Designing a nanobody against a viral cathepsin

The surface this nanobody covers on the cathepsin of Spodoptera exigua nuclear polyhedrosis virus is made mostly of loops, with acidic side chains scattered among hydrophobic ones. All structures and binding effects here are a prediction model's presumably reasonable guesses, not measurements.

Target sequence: PVSFDWRSMNKITSVKDQGMCGACWRFASLGALESQYAIKYDRLIDLSEQQLVDCDFVDMGCDGGLIHTAYEQIMKMGGVEQEFDYSYKAERQPCALKPHKFATGVRNCYRYVILNEERLEDLLRYVGPIAIAVDAVDLTDYYGGIVSFCENNGLNHAVLLVGYGVENNVPYWIIKNSWGSDYGEDGYVRVRRGVNSCGMINELASSAQVV

Starting nanobody: EVQLVESGGGLVQPGGSLRLSCAASGRSIRRFNMAWYRQAPGKGRELVAGINWYGVTKYADSVKGRFTISRDNAKNTLYLQMNSLRPEDTAVYYCAAVEPSLYRGSSLREENIDYWGQGTLVTVSS

Backbone model:
């Protein structure tokens, strides 16, 4: 298809705000898992990034982490709580895990080598929303429209790929960010598709199979 | 490589104001989490204020409402506006930077800092 958008199928949870905490990898990884939950169970739930900040001891809490290790840690913990039950504080706190409150979990974790963006289109449609790594420095001043130029000078951010389209013959990707709903287009950014914007295919992409 | 040079320190009366500047060279500060630290005589270095690469700020409780961190990416300069100064604000103030990465500690904790300035002395005396 010329365009595709998981938001139009009600499979994307609301935009979140990570604040000062460098927890983008948890927002990206849990965003993909939330979408897998919605695809499987036709229900949107918000999962707890704070649980990962506090209880994922192989990643660095508010100092960063990897998307796929987040899924591996959820598997090790036995599940993940909802945001309501373990709310976001934007700083690391002692782990307060409550296994009887787990809303879902991760059955399998998948990583993908992205050879080209046509393959990424297929992957997005077949698998669901996908967590990716980008250099987002050029995205900090974004207010709307399609970002024409976004270089990779060092991958520093993780985001959720949710769709793609074409506007005035310019192909674009639709990306869910975690800088609040006032950022960009209701919390989303559109980047030019086909030119490896922001280095989006330079690192392995990740997804998970929800329990 | 990044070099950080602070300026604007000096002697000021209690209740007065100062604006510190940190001129960066080598690379653009738009890519960095930036902070002001201070060290009073006989004390450890403490975080005063931080601003991350996408613009979110944080302040020590002791300076909230009185100090404002900001940066000008075009001038490659970090600022600290210090109002309502008190004798306990007397310290050497340091500019600090860390480059964010998914693969390493990137918060403004002292042990993560990649680059430090040489410091500028602020004295608040009655």
């Amino acid at each position: 298809p010329v365009s595709f958008d998981w938001r139009s199928m009600n499979k994307i949870t609301s935009v979140k705000d990570q604040g000062m905490c460098g927890a983008c990898w948890r927002f990206a990884s849990l965003g993909a898992l939330e979408s897998q939950y919605a695809i499987k169970y036709d229900r949107l739930i918000d999962l707890s990034e704070q649980q990962l900040v506090d209880c994922d001891f192989v990643d660095m809490g508010c100092d960063g982490g990897l998307i796929h290790t987040a899924y591996e840690q959820i598997m090790k913990m036995g599940g993940v709580e909802q945001e309501f039950d373990y709310s976001y504080k934007a700083e690391r706190q002692p782990c307060a895990l409550k296994p009887h409150k787990f809303a879902t979990g991760v059955r399998n974790c998948y990583r993908y080598v992205i050879l080209n963006e046509e393959r990424l289109e297929d992957l997005l449609r077949y698998v669901g929303p996908i967590a990716i790594a980008v250099d987002a420095v050029d995205l900090t001043d974004y207010y709307g429209g399609i970002v024409s130029f976004c270089e990779n000078n060092g991958l520093n951010h993780a985001v959720l790929l949710v769709g793609y389209g074409v506007e005035n013959n310019v192909p674009y990707w639709i990306i869910k960010n975690s800088w609040g709903s006032d950022y960009g287009e209701d919390g989303y950014v559109r980047v030019r598709r086909g030119v490896n914007s922001c280095g989006m295919i330079n690192e392995l992409a990740s997804s998970a199979q929800v329990v | 490589e990044v070099q950080l040079v602070e300026s604007g320190g000096g002697l000021v009366q209690p209740g007065g104001s100062l604006r510190l500047s940190c001129a960066a060279s080598g690379r653009s500060i738009r890519r960095f989490n930036m902070a002001w630290y201070r060290q009073a005589p006989g004390k450890g270095r403490e975080l005063v204020a931080g601003i991350n690469w996408y613009g979110v700020t944080k302040y020590a409780d002791s300076v909230k409402g009185r100090f404002t961190i900001s940066r000008d990416n075009a001038k490659n300069t970090l600022y600290l506006q210090m109002n309502s100064l008190r004798p306990e604000d007397t310290a050497v103030y340091y500019c600090a930077a860390v480059e964010p990465s998914l693969y390493r500690g990137s918060s403004l904790r002292e042990e993560n800092i990649d680059y430090w300035g040489q410091g500028t002395l602020v004295t608040v005396s009655s």

Numbering is sequential along each chain, not by an antibody scheme. Substituted residues always belong to the binder, and the partners they touch to the target. Each design is made from and compared with the reference, the best design so far, initially the starting nanobody.

Problem 1. Pro100 to Val and Arg104 to Gly alter CDR3, where the proline grazes Asn156 and the arginine grazes Met60 and Asp63. Is this variant predicted to bind more strongly?

Solution. No, it appears comparable, and the reference stays. Gly104 gains a backbone hydrogen bond with Asp63 while binder Ser106 loses one, so gains and losses may cancel.

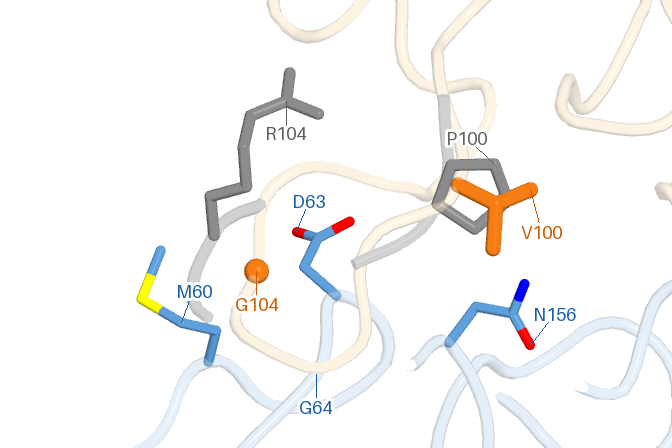
Arg104 to Gly and Pro100 to Val near target Asp63 and Asn156, with old side chains gray, new ones orange and target residues blue. Here and below, any dashes link polar atoms that lie close in one sampled model; some don't hold up in repeat predictions, and the text doesn't count them.

Problem 2. Binder Ile51 brushes Met20, Arg104 brushes Met60 and Asp63, and Tyr54 lies against Trp179 and hydrogen-bonds to Gln18 and the Gly19 backbone. Is the interaction likely to be reinforced by Ile51 to Asn, Tyr54 to Trp and Arg104 to Tyr?

Solution. No, it is likely undermined. Trp54 reaches Cys21 and Gly22, and Tyr104 meets Met60, but this packing may not repay the lost Gln18 hydrogen bond.

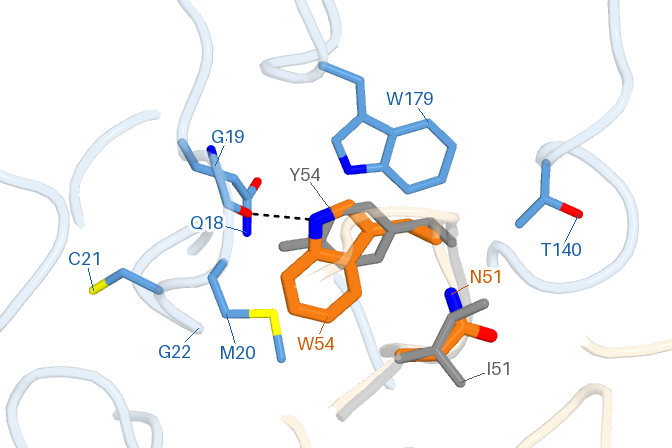
Tyr54 to Trp and Ile51 to Asn near target Gln18, Met20 and Trp179.

Problem 3. Binder Arg30 forms a salt bridge with Asp138, Trp53 covers a patch including Ala136, Thr140 and Trp179, and Ser101 skims Asp63 and Leu155. Do Arg30 to Asn, Trp53 to Glu and Ser101 to Tyr enhance predicted binding?

Solution. No, they greatly reduce it, and no reliable pose emerges. Removing positive charge and adding negative charge probably suits this acidic region poorly.

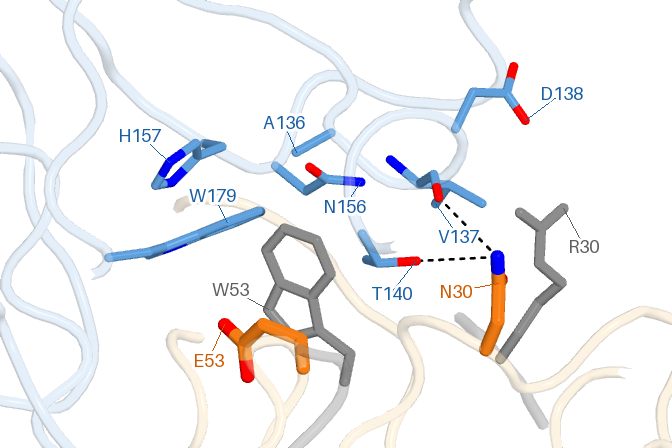
Trp53 to Glu and Arg30 to Asn near target Asp138 and Trp179.

Problem 4. Binder Val56 rests on Gly19 and Met20, Tyr103 touches Leu66 and hydrogen-bonds to Glu203, and Arg104 and Gly105 graze Met60 and Asp63. What is the predicted outcome of Val56 to Pro, Tyr103 to Phe, Arg104 to Gly and Gly105 to Pro?

Solution. A slight improvement, and all four enter the reference. Pro56 keeps valine's partners, Phe103 keeps Leu66 without the Glu203 bond, and Pro105 leans on Asp63. The prolines may stiffen their loops.

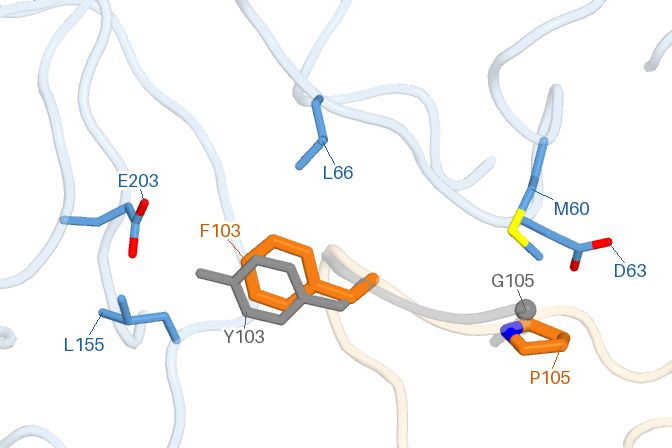
Tyr103 to Phe and Gly105 to Pro near target Asp63, Leu66 and Glu203.

Problem 5. Binder Asn52 hydrogen-bonds to the Met20 backbone, Leu102 nestles against Leu155, Asn156 and His157, and Gly104 skims Met60 and Asp63. State whether combining Asn52 to Phe, Leu102 to Gln and Gly104 to His is predicted to be favourable or unfavourable.

Solution. Strongly unfavourable. Phe52 hardly reaches Met20, Gln102 shifts its packing to Leu66, and binder Tyr54 loses Gln18, suggesting that both CDR2 and CDR3 fit less well.

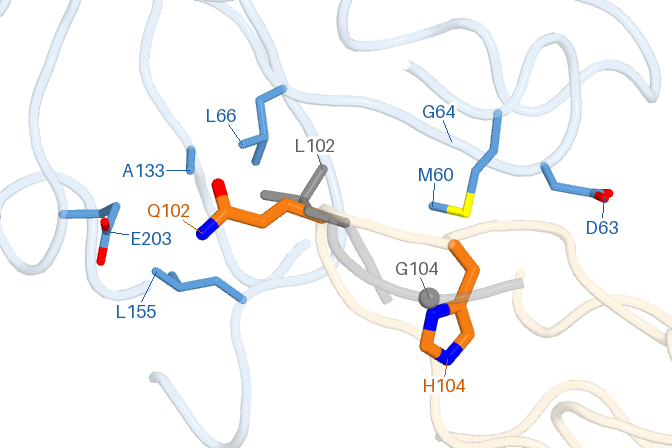
Leu102 to Gln and Gly104 to His near target Asp63, Leu66 and Leu155.

Problem 6. Pro100 to Gln replaces a residue grazing Asn156, and Leu102 to Asn one lying against Leu155, Asn156 and His157. Is this variant predicted to bind more strongly?

Solution. No, it appears comparable and is not kept. Asn102 meets Trp25 and hydrogen-bonds to the Leu155 and Asn156 backbones, perhaps compensating for lost hydrophobic packing.

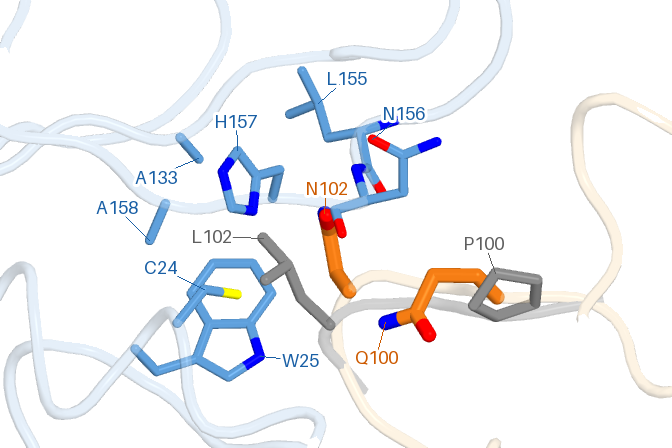
Leu102 to Asn and Pro100 to Gln near target Trp25, Leu155 and Asn156.

Problem 7. Binder Asn52 hydrogen-bonds to Met20 and Tyr54 to Gln18, while Leu102 touches Leu155 through His157. Are Asn52 to Val, Tyr54 to Trp and Leu102 to Thr likely to reinforce the interaction?

Solution. No, they likely undermine it. Val52 and Trp54 still pack but lose those hydrogen bonds, and Thr102 makes only faint contact, apparently replacing neither leucine's packing nor asparagine's bonding.

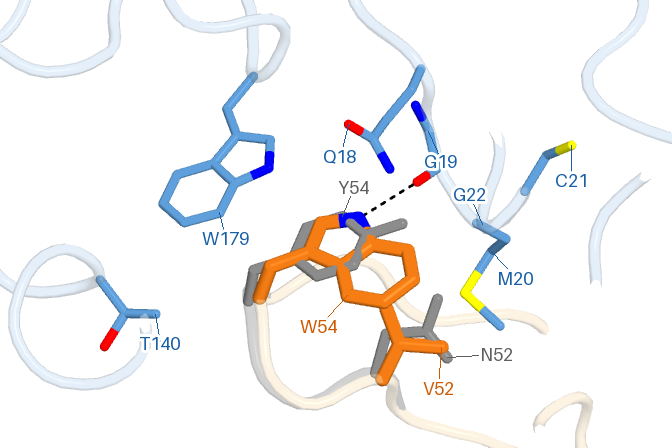
Tyr54 to Trp and Asn52 to Val near target Gln18, Met20 and Trp179.

Problem 8. Binder Trp53 and Tyr54 cover the surface around Trp179, and Ser107 hydrogen-bonds to Asp63. Do Trp53 to Ile, Tyr54 to Asn and Ser107 to His enhance modelled binding?

Solution. No, it is essentially unaltered, and the reference stands. Ile53 keeps only Thr140 and Asn54 only Trp179, while His107 adds Cys62. The contacts do not explain why so much loss is tolerated.

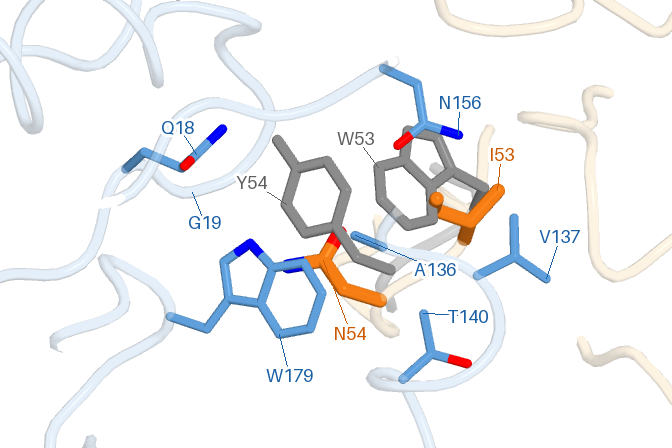
Trp53 to Ile and Tyr54 to Asn near target Thr140 and Trp179.

Problem 9. Binder Arg31 forms a salt bridge with Asp135 and hydrogen-bonds to the Asn153 and Gly154 backbones, while Pro56 rests on Gly19 and Met20. What is the predicted outcome of Arg31 to Tyr and Pro56 to Trp?

Solution. A large reduction, with no dependable placement of the binder. The lost charge pair, crowding by tryptophan, or both could be responsible.

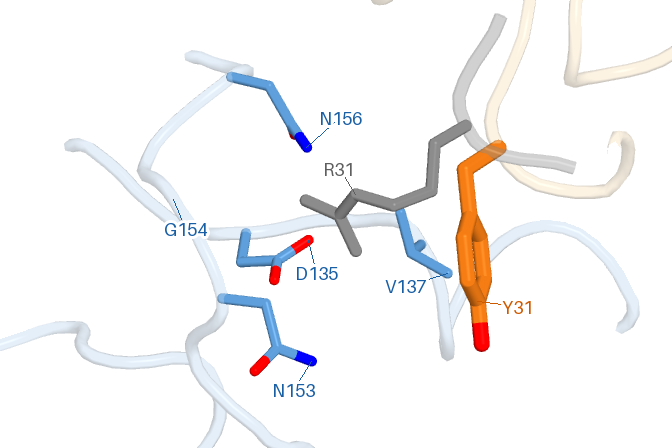
Arg31 to Tyr near target Asp135, Asn153 and Gly154.

Problem 10. Arg31 to Trp changes the partner of target Asp135, and Gly104 to His a residue skimming Met60 and Asp63. State whether the pair is expected to be favourable or unfavourable.

Solution. Strongly unfavourable. Trp31 retains packing against Val137 and Asn153 but cannot form the salt bridge, a plausible cost. Binder Phe103 also leaves Leu66, so neighbouring His104 may contribute.

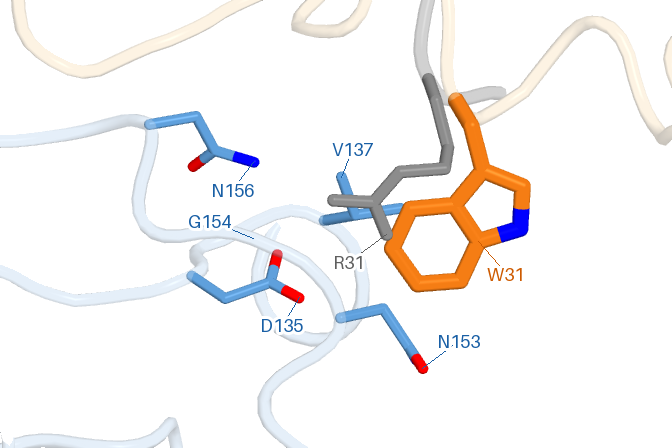
Arg31 to Trp near target Asp135, Val137 and Asn153.

Problem 11. Asn52 to Leu and Ser107 to Gly replace residues that hydrogen-bond to the Met20 backbone and Asp63, respectively. Is this variant predicted to bind more strongly?

Solution. Yes, it appears to, and it becomes the reference. Leu52 lies against Met20, Gly107 only brushes Asp63, and binder Phe103 gains Leu155 and Glu203. Leucine's shape may suit the nonpolar methionine, or glycine may let CDR3 settle differently.

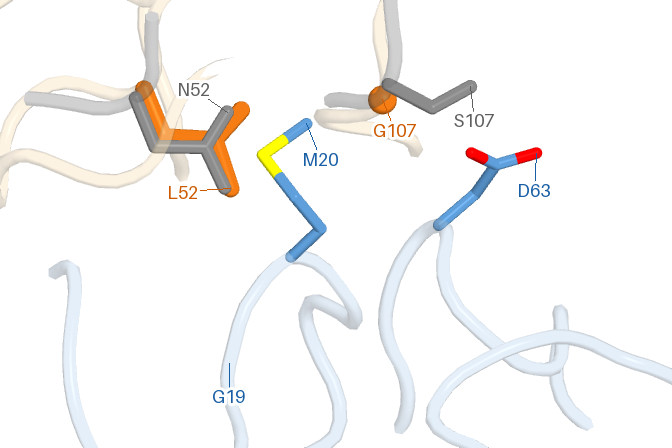
Asn52 to Leu and Ser107 to Gly near target Met20 and Asp63.

Problem 12. Binder Arg30 and Arg31 pair with Asp138 and Asp135, and Trp53 covers the patch by Trp179. Is the interaction likely to be reinforced by Arg30 to Tyr, Arg31 to Trp and Trp53 to Gln?

Solution. No, it is likely severely undermined, and the pose is uncertain. Neutral aromatic rings cannot supply the salt bridges, which probably help position CDR1.

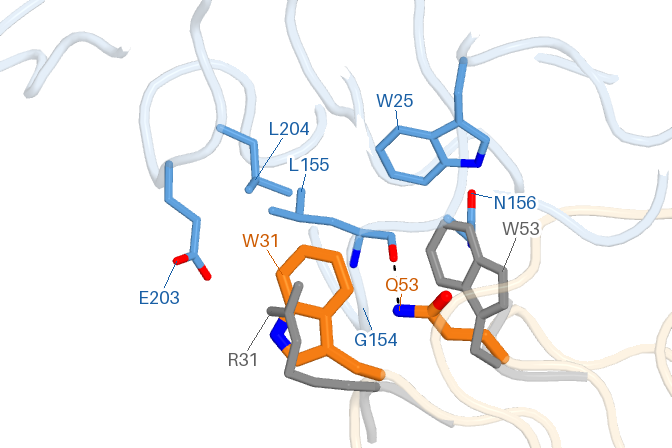
Trp53 to Gln and Arg31 to Trp near target Leu155 and Glu203, with the old binder laid onto the new pose.

Problem 13. Binder Pro56 touches Gly19 and Met20, and Leu102 now fits among Ala133, Leu155, Asn156 and His157. Do Pro56 to Ala and Leu102 to Tyr enhance predicted binding?

Solution. No, they reduce it. Ala56 loses Gly19, and Tyr102 trades Asn156 and His157 for Leu66 and Ile67. Binder Arg109 loses its Asp63 salt bridge, possibly because the larger ring displaces CDR3.

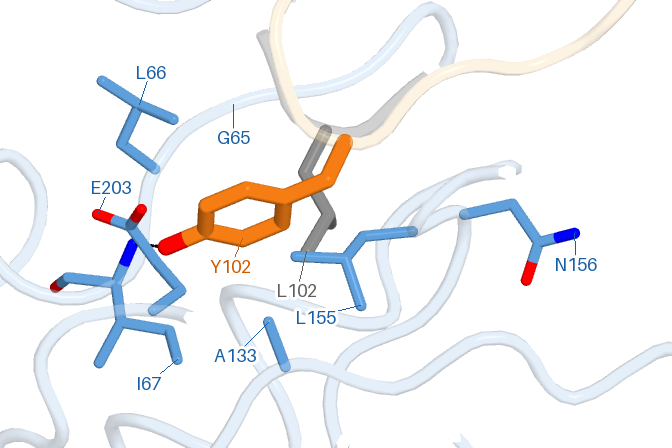
Leu102 to Tyr near target Leu66, Ile67 and Leu155.

Problem 14. Binder Arg30 pairs with Asp138, Tyr54 hydrogen-bonds to Gln18, Pro105 rests on Met60, and Asn112 grazes Asp63. What is the computed outcome of Arg30 to Trp, Tyr54 to Ser, Pro105 to Gln and Asn112 to Lys?

Solution. A large reduction. No trustworthy pose is available to explain it, though giving up a charge pair and an aromatic ring together may be too costly.

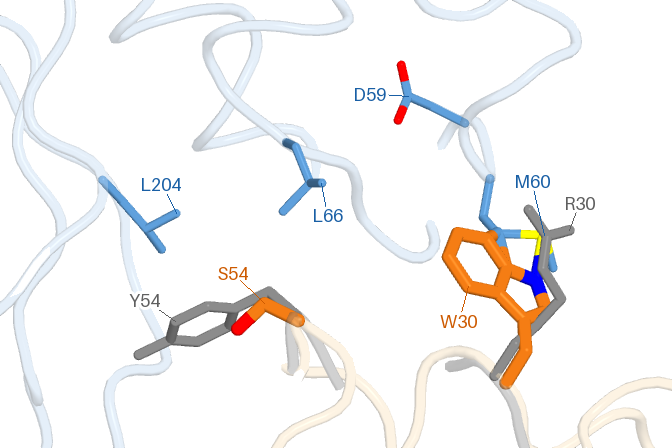
Tyr54 to Ser and Arg30 to Trp near target Met60 and Leu66, with the old binder laid onto the new pose.

Problem 15. Binder Pro56 touches Gly19 and Met20, Leu102 the pocket beside His157, and Pro105 Met60. State whether combining Pro56 to Gln, Leu102 to Trp and Pro105 to Met is predicted to be favourable or unfavourable.

Solution. Strongly unfavourable. Gln56 keeps its partners, but Trp102 moves toward Trp25 and Glu203, and Met105 toward Gly22 and Cys24. Tryptophan is probably too bulky for leucine's pocket.

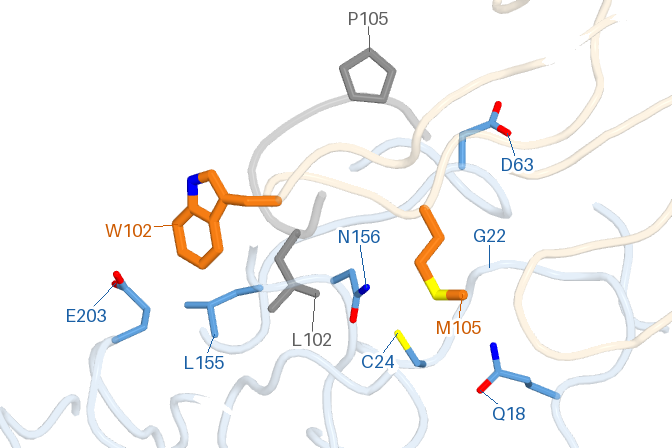
Leu102 to Trp and Pro105 to Met near target Cys24, Leu155 and Glu203.

Problem 16. Binder Trp53 contacts Ala136, Val137, Thr140, Asn156, His157 and Trp179, Pro100 touches Asn156, and Ile113 has no lasting partner. Is the variant with Trp53 to Phe, Pro100 to Val and Ile113 to Val predicted to bind more strongly?

Solution. Yes, it appears to, and all three enter the reference. Phe53 retains Ala136, Thr140 and Trp179, Val100 keeps Asn156, and Val113 stays unengaged. Binder Asn112 regains a hydrogen bond to Asp63, but other bonds disappear, so the contacts do not readily explain the gain.

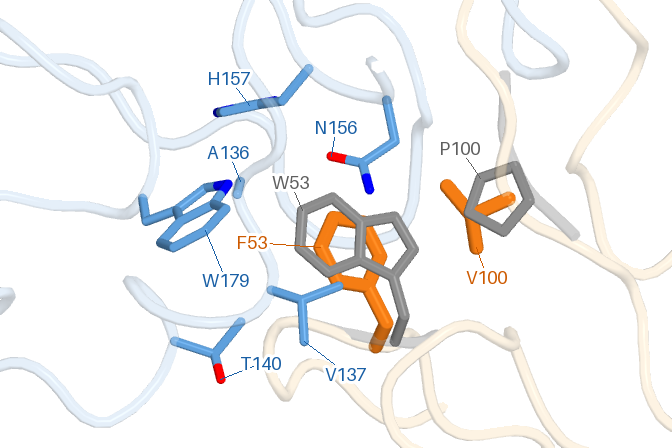
Trp53 to Phe and Pro100 to Val near target Thr140, Asn156 and Trp179.

Problem 17. Binder Arg30 engages Val137 and Asp138, and Tyr54 engages Gln18, Gly19 and Trp179. Are Arg30 to Tyr and Tyr54 to Thr likely to reinforce the interaction?

Solution. No, they likely undermine it greatly. Tyr30 hydrogen-bonds to Glu151 and Thr54 touches Thr140 and Trp179, apparently a poor exchange for the Asp138 salt bridge and the bonds to Gln18 and Gly19.

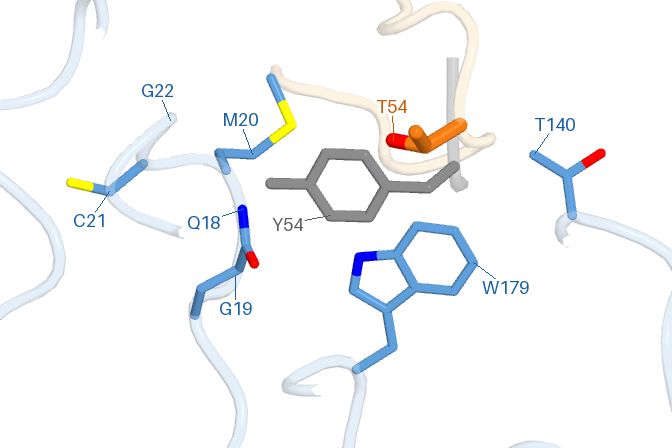
Tyr54 to Thr near target Gln18, Thr140 and Trp179.

Problem 18. Binder Arg31 pairs with Asp135, Phe53 touches Ala136, Thr140 and Trp179, Gly104 skims Met60 and Asp63, and the Gly107 backbone bonds to Asp63. Do Arg31 to Thr, Phe53 to Gln, Gly104 to Ser and Gly107 to His enhance predicted binding?

Solution. No, they sharply reduce it. Thr31 keeps only Val137 and Gln53 only Thr140. Although His107 bonds to Asp63, the lost salt bridge and ring packing probably weigh more.

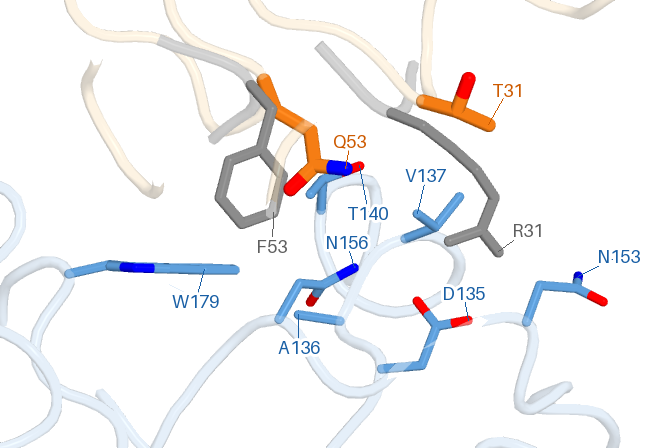
Phe53 to Gln and Arg31 to Thr near target Asp135, Thr140 and Trp179.

Problem 19. Binder Tyr54 hydrogen-bonds to Gln18 and Gly19 beside Trp179, and Pro105 rests on Met60. What is the predicted outcome of Tyr54 to Thr and Pro105 to Lys?

Solution. A large reduction. Thr54 keeps only Trp179, and Lys105 swaps Met60 for a backbone bond with Asp63. Tyrosine's lost bonds may matter, but design 8 tolerates a similar loss, so removing the proline may also count.

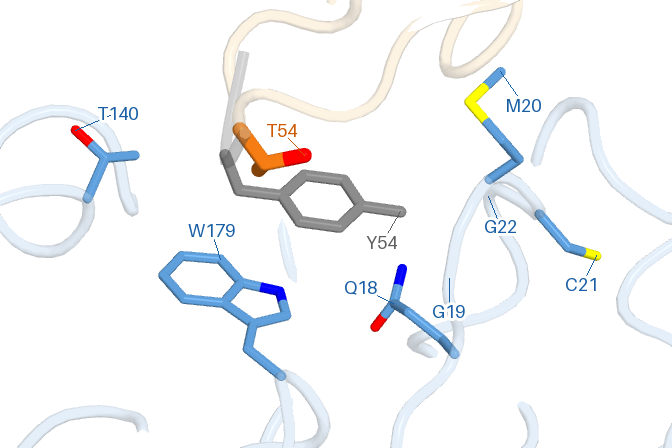
Tyr54 to Thr near target Gln18, Gly19 and Trp179.

Design 16 is the best overall, carrying the substitutions of designs 4, 11 and 16. It is predicted to bind far better than the starting nanobody, with a confidently modelled interface.

Final sequence: EVQLVESGGGLVQPGGSLRLSCAASGRSIRRFNMAWYRQAPGKGRELVAGILFYGPTKYADSVKGRFTISRDNAKNTLYLQMNSLRPEDTAVYYCAAVEVSLFGPSGLREENVDYWGQGTLVTVSS

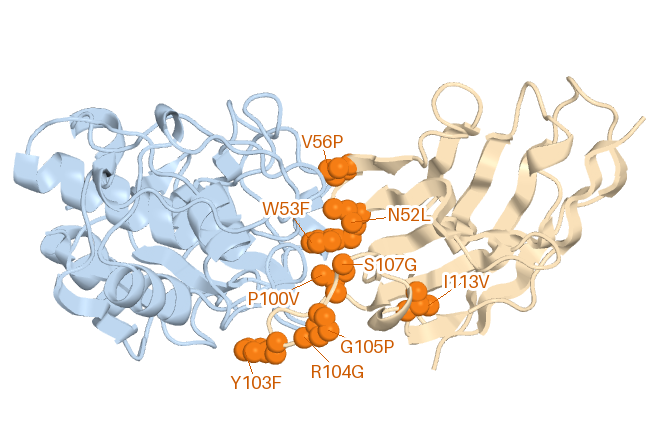
The final complex, with the target pale blue, the binder pale orange and side chains that differ from the start as orange spheres.

The predictions favour arginines at binder positions 30 and 31, facing target Asp138 and Asp135. Every design replacing either fares far worse, though always alongside other substitutions. In CDR2 they favour nonpolar Leu52 and Pro56 around target Met20, Phe53 against Trp179, and Tyr54, which combines ring packing with a hydrogen bond to Gln18.

In CDR3 they favour a medium-sized hydrophobic Leu102 beside target Leu155, Phe103 on Leu66 and Pro105 on Met60, while binder Arg109, Asn112 and the backbone at 106 and 107 hold target Asp63. Since no substitution is tested alone, the cautions are inferences: avoid removing the CDR1 charges, or placing Glu or Gln at binder position 53, Thr or Trp at 54, or a bulky aromatic ring at 102.